User: A tryptophan, with arginines close by, marks this site on an HTH merR-type domain-containing protein. How does this 68-residue minibinder meet it?

Target: MGAMTVMETSPGPAAAERHYTISEVAEATGLSAHTLRWYERIGLMPHVDRSGAGQRRYRDRDLRWLTFLGKLRTTGMPVADMVRYAELVREGDATFAERQRLLEETRRDVRARVAELQDTLAVLDHKIGSYAVARREAAYGADVASGS

Starting binder: ESYIKQVFKQFKKEYKALKKKYGKKLTVSKLADFQFDFFEANPEDEDDDDDEVEEFLSYPQSQLKALQ

The predicted pose of the binder on its target:
Amino acid sequence: MGAMTVMETSPGPAAAERHYTISEVAEATGLSAHTLRWYERIGLMPHVDRSGAGQRRYRDRDLRWLTFLGKLRTTGMPVADMVRYAELVREGDATFAERQRLLEETRRDVRARVAELQDTLAVLDHKIGSYAVARREAAYGADVASGS
Amino acid sequence: ESYIKQVFKQFKKEYKALKKKYGKKLTVSKLADFQFDFFEANPEDEDDDDDEVEEFLSYPQSQLKALQ
Repeated sequence: MGAMTVMETSPGPAAAERHYTISEVAEATGLSAHTLRWYERIGLMPHVDRSGAGQRRYRDRDLRWLTFLGKLRTTGMPVADMVRYAELVREGDATFAERQRLLEETRRDVRARVAELQDTLAVLDHKIGSYAVARREAAYGADVASGS
Repeated sequence: ESYIKQVFKQFKKEYKALKKKYGKKLTVSKLADFQFDFFEANPEDEDDDDDEVEEFLSYPQSQLKALQ
């Protein structure tokens, strides 16, 4: 019998929300546990619950948040800017405009990087195609020389 | 010597080099990115004592605050 069947039998006023240990979150996000603990210390993790024994208890919302932070890091966003964004989130709806402005700046930078990569890809495609033609012509020349 | 103590020793060594490289030009932003890269390169050992890890992490945090 699977552990999932046992969890499904908890009727309480709200079904028990699934929780994750720090080790499970590290596995799921690809972040080190050191990074996850540090994120909390510097204010990137707004709501990490603790068990009665003091162990970190992450929720699905925390995983979605960490996934979003991971995408921001992939764009090259400095950690300090991520911390600022997290601060604005905690301050509530009054900061929507500033949050939007920060993400618009990131989007602009990402779009510029995508355009640059697309240009590089076009150069690669042209070069690869040139070698494909050269290899075909070399192979054909060898076949003709051998008396096909 | 425990793994986390070795990690802390390595952190101080690399941080010293970072400070030498940037001098007064070391910003909070650069230090935070260095710390991220360090923590990703030096993952925890499953046998690490939680209290020792938390004690270690207080030092990088204090250094960020000192630059603000």

Expert: All structures and binding outcomes here are computed, not measured. The binder's second helix lies against target Trp38, and its third faces target Arg37, Arg41 and Arg56. Each variant is made from, and compared with, the reference, meaning the best design so far.

User: What does D50L+E54K+L57F+Q61F do?

Expert: Binder Asp50 pairs with target Arg37, and Glu54 with all three arginines, while binder Leu57 and Gln61 touch Arg41. The variant is expected to be a much weaker binder, with no reliable pose. Losing two acids and adding a lysine beside arginines probably hurts.

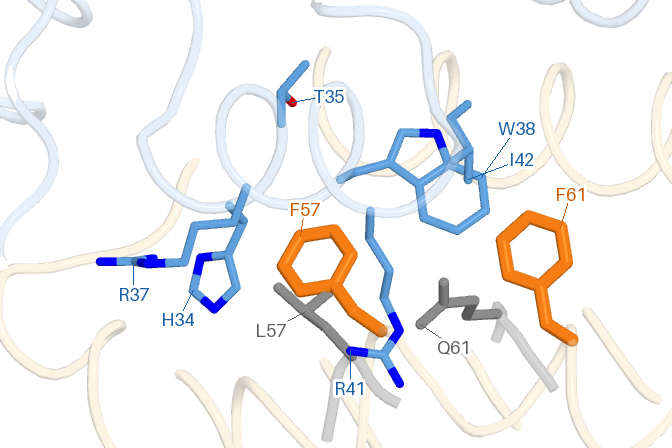
L57F and Q61F near target Arg37, Trp38 and Arg41, with old side chains gray, new ones orange and target residues blue. Each close-up shows one of several predicted models, with close polar atoms joined by dashes; the text goes by what most predictions agree on, which may be fewer bonds.

User: And E54W alone?

Expert: This replaces the glutamate bridging target Arg37, Arg41 and Arg56. A far weaker binder is expected, and its placement is uncertain. A bulky, neutral ring presumably cannot stand in for those salt bridges.

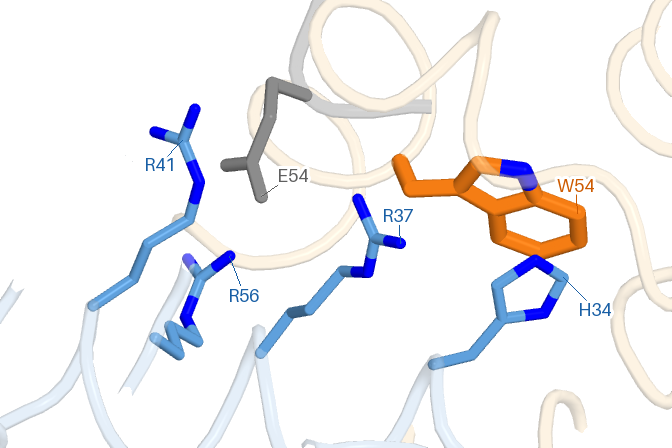
E54W overlaid on the reference pose, near target Arg37, Arg41 and Arg56.

User: What about P43S+E44F+D50W+L57Y?

Expert: In the binder's loop, Pro43 grazes target Ser32 and His34. Binder Glu44 and Asp50 pair with target Arg37, which Leu57 also touches. Predicted binding is much weaker, without a dependable pose, perhaps because aromatics replace two of that arginine's acidic partners.

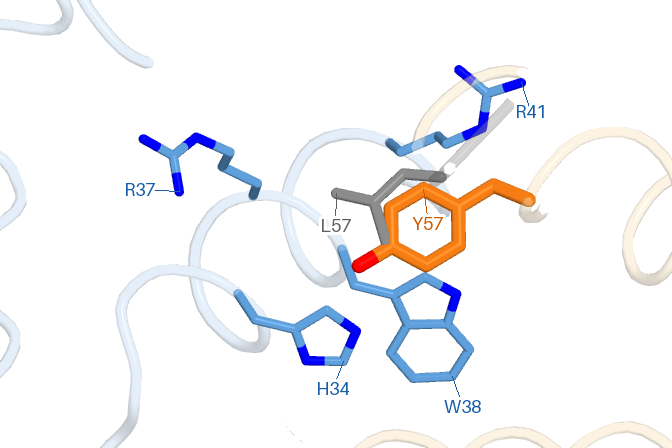
L57Y beside target Arg37, Trp38 and Arg41.

User: How does A32E+E44Y+D50N+Q61G fare?

Expert: Binder Ala32 rests on target Val79, the two acids pair with Arg37, and Gln61 hydrogen-bonds to Arg41. This variant should be a much weaker binder. No clear pose emerges; lost charge pairing may again contribute.

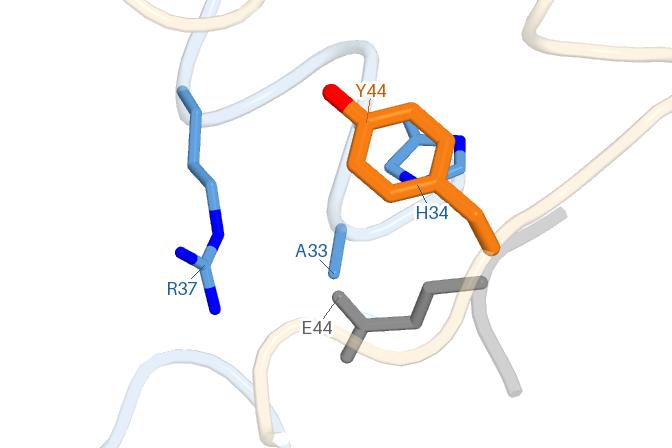
E44Y superimposed on the reference pose, near target Ala33, His34 and Arg37.

User: What happens with F36Y?

Expert: Phe36, on the binder's second helix, nestles among target Leu31, Thr35, Trp38, Tyr39, Arg73 and Val79. The variant is expected to be a much stronger binder and becomes the reference. Tyrosine keeps these contacts except Leu31. Its hydroxyl may suit the partly polar pocket, but the contacts don't explain the gain.

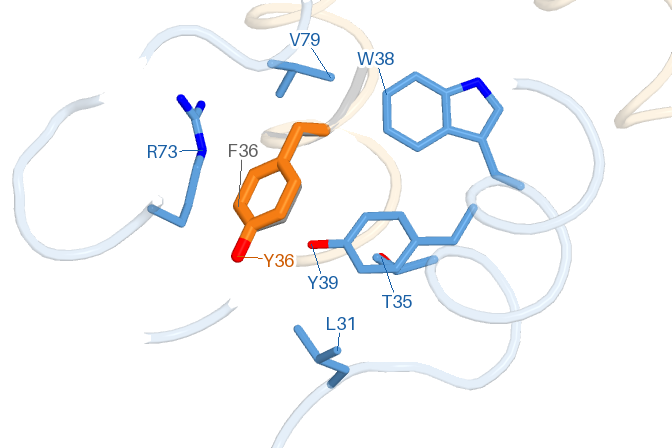
F36Y among target Thr35, Trp38, Tyr39, Arg73 and Val79.

User: And V53D?

Expert: Val53, on the binder's third helix, leans against target Arg37. The prediction is a far weaker binder with no settled pose. Even near arginine an acid can cost, possibly because aspartate loses nonpolar packing or repels the binder's neighbouring acids.

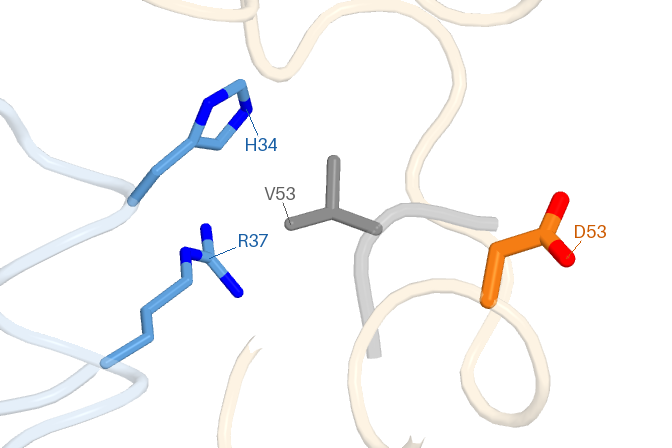
V53D overlaid on the reference pose, beside target His34 and Arg37.

User: What does D50E do?

Expert: Binder Asp50 forms a salt bridge with target Arg37. Expected binding is about the same, so the reference stays. Glutamate keeps the bridge, suggesting that either length of acid serves.

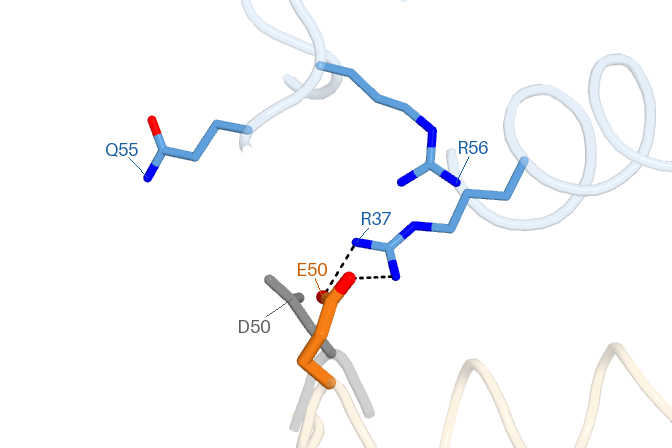
D50E near target Arg37 and Arg56.

User: How about Y36Q?

Expert: Binder Tyr36 fills the pocket beside target Trp38. A much weaker binder is expected, with no trustworthy pose. Glutamine offers polarity but probably lacks the broad packing surface a ring supplies.

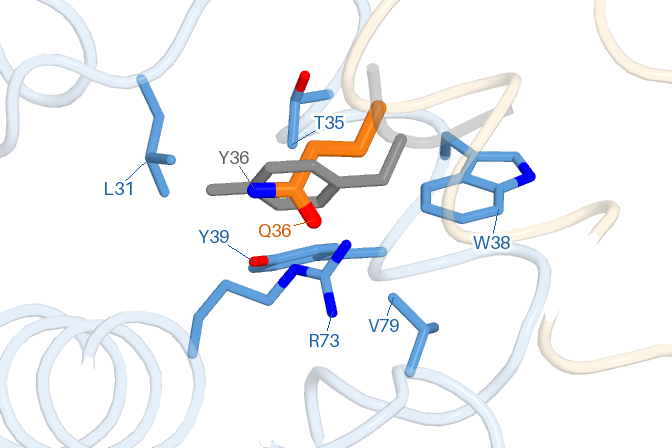
Y36Q laid onto the reference pose, among target Trp38, Tyr39 and Val79.

User: And A32S+Y36A+L57Y+Q61Y?

Expert: Binder Ala32 and Tyr36 both touch target Val79, while Leu57 and Gln61 meet target Arg41. Modelled binding is far weaker, and the variant cannot be placed reliably. Emptying the pocket is a plausible cause, though that change isn't isolated.

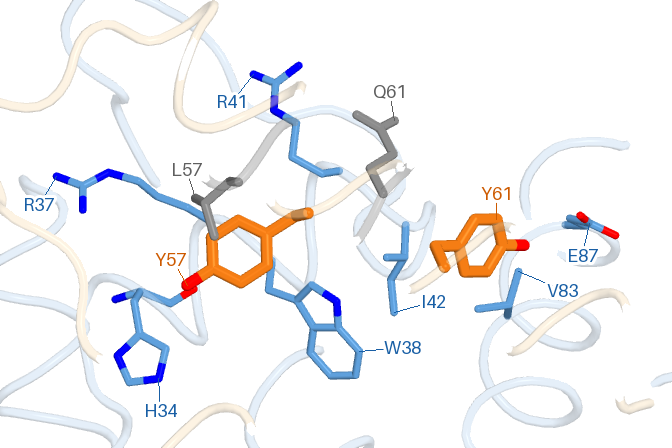
L57Y and Q61Y near target Arg37, Trp38 and Arg41.

User: What comes of Q61E?

Expert: Binder Gln61 hydrogen-bonds to the side chain and backbone of target Arg41. This variant is expected to be a stronger binder, so Q61E joins F36Y in the reference. Glutamate still lies against Arg41 and trades those bonds for a salt bridge, likely a better match for this positive patch.

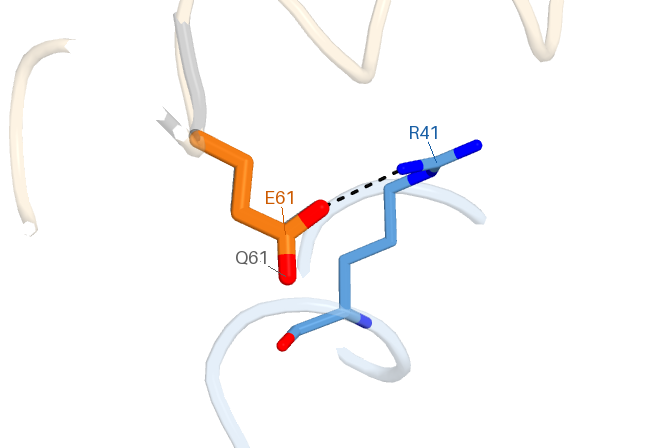
Q61E beside target Arg41.

User: What about F39L+E40Q+D50E+S58D?

Expert: Binder Phe39 covers target His34, Thr35 and Trp38, and Glu40 hydrogen-bonds to target Ser32 and Thr35. Binder Asp50 pairs with Arg37, and Ser58 only brushes Arg41. A stronger binder is expected, and all four changes carry forward. Leu39 preserves the packing, Gln40 adds a hydrogen bond to target Gly30's backbone, Glu50 also reaches Arg56, and Asp58 pairs with Arg41. The added polar contacts may help, but no single change can be credited.

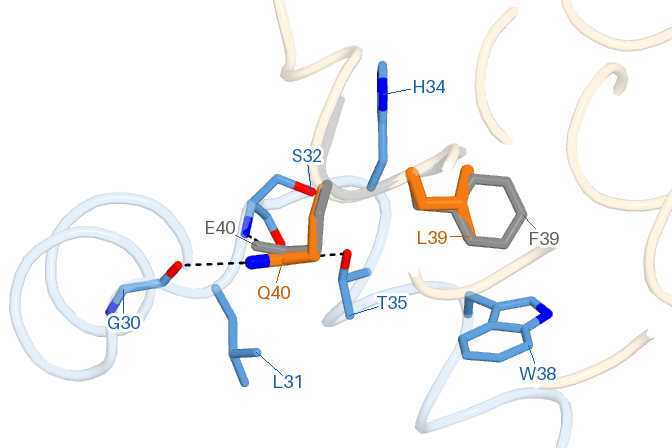
E40Q and F39L near target Gly30, Ser32, Thr35 and Trp38.

User: How does I4M+A32M+Y36F+Q63L fare?

Expert: Binder Ile4 grazes target His34, Ala32 touches target Val79, Tyr36 occupies the pocket, and Gln63 makes no lasting contact. Predicted binding is essentially unchanged, and the reference stands. Met4 settles against His34, Met32 extends to target Ala80 and Val83, and Phe36 keeps the pocket contacts. Since tyrosine was favored earlier, the extra methionine packing may offset its loss.

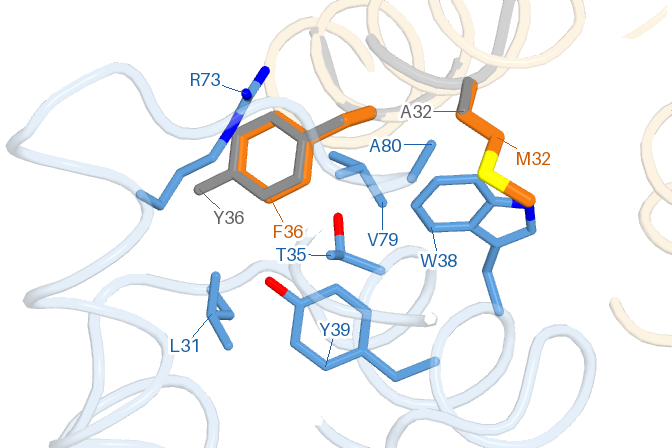
Y36F and A32M near target Trp38, Val79 and Ala80.

User: And S29Y+D33Y+E50Q+E54W?

Expert: Binder Ser29 skims target Pro78 and Ala80, while Asp33 holds target Arg73 and the Val79 backbone. Binder Glu50 and Glu54 engage the arginine cluster. The variant is expected to be a far weaker binder, lacking a credible pose. Three acids disappear, though E54W could suffice, judging by its effect alone.

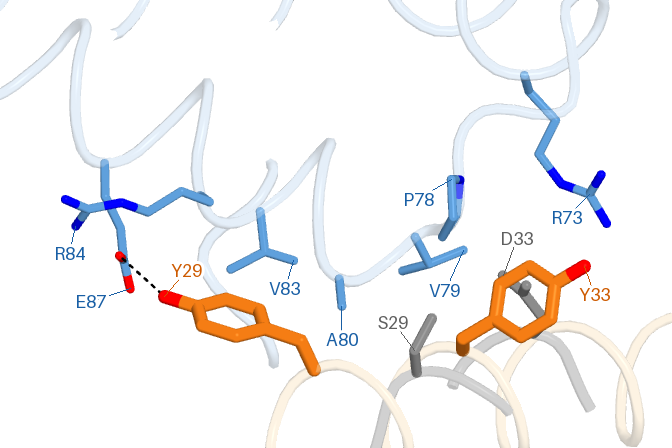
D33Y and S29Y near target Arg73, Pro78, Val79 and Ala80.

User: What does E44D+E54K+D58V+L64P do?

Expert: Binder Glu44 touches target Ala33 and His34, Glu54 and Asp58 pair with the arginine cluster, and Leu64 rests on target Trp38. Much weaker binding is predicted. The pose shifts: Asp44 gains a bridge to Arg37, but Lys54 hardly reaches Arg41, and Val58 and Pro64 make no steady contact. Charge repulsion and a proline in the helix are likely contributors.

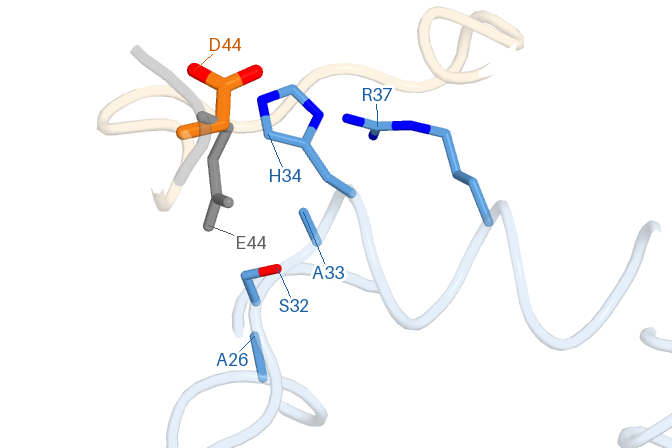
E44D near target Ala33, His34 and Arg37.

User: How about Q40L+N42S+V53L+L57Q?

Expert: Binder Gln40 hydrogen-bonds to target Gly30, Ser32 and Thr35, and Asn42's backbone to target His34. Binder Val53 now only grazes the target, while Leu57 lies along Arg37 and Arg41. The expectation is a much weaker binder of uncertain placement, perhaps because leucine cannot make Gln40's side-chain hydrogen bonds.

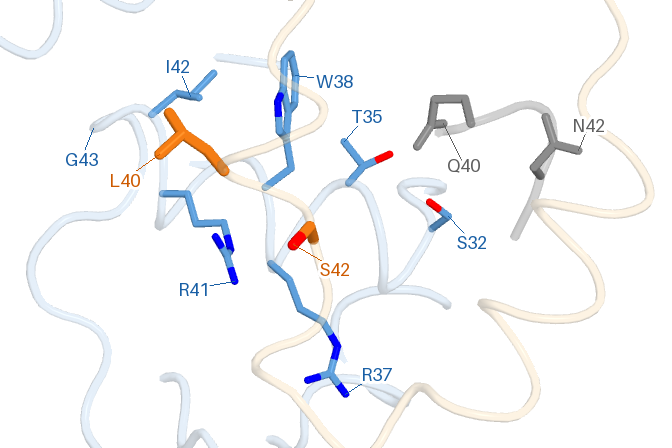
Q40L and N42S overlaid on the reference pose, with target Ser32, Thr35 and Trp38.

User: And Q40R?

Expert: Binder Gln40 bonds to the target's loop backbone and Thr35, and touches Leu31. This variant is expected to be a much weaker binder. Arg40 retains only the Leu31 contact, and binder Gln35 loses its hydrogen bond to target Trp38. Arginine is probably too long for this polar niche.

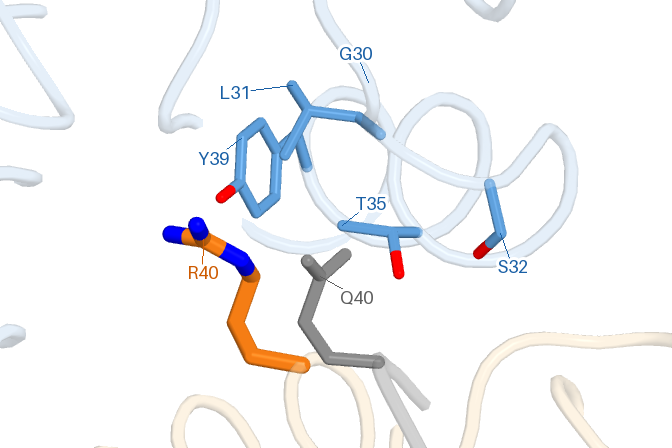
Q40R near target Gly30, Leu31, Ser32 and Thr35.

User: Which design comes out best?

Expert: The one carrying F36Y+F39L+E40Q+D50E+S58D+Q61E is expected to be a much stronger binder than the start, and its interface is modelled confidently.

Final binder: ESYIKQVFKQFKKEYKALKKKYGKKLTVSKLADFQYDFLQANPEDEDDDEDEVEEFLDYPESQLKALQ

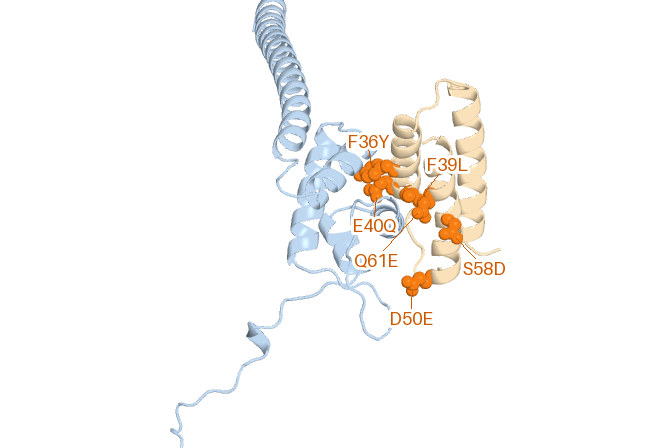
The final complex, with the target pale blue, the binder pale orange and side chains differing from the start as orange spheres.

User: What does this target want from a binder?

Expert: The predictions favor an aromatic at binder position 36, preferably tyrosine, in the pocket beside target Trp38, with nonpolar support from binder positions 39, 57 and 64. Position 40 suits a hydrogen-bonding side chain of glutamine's size. Acids at binder 50, 54, 58 and 61 match target Arg37, Arg41 and Arg56, while binder Asp33 and Asp37 pair with target Arg73.

They disfavor losing the ring at 36, arginine at 40, aspartate at 53, tryptophan at 54, and combinations that strip acids from the face meeting the arginines.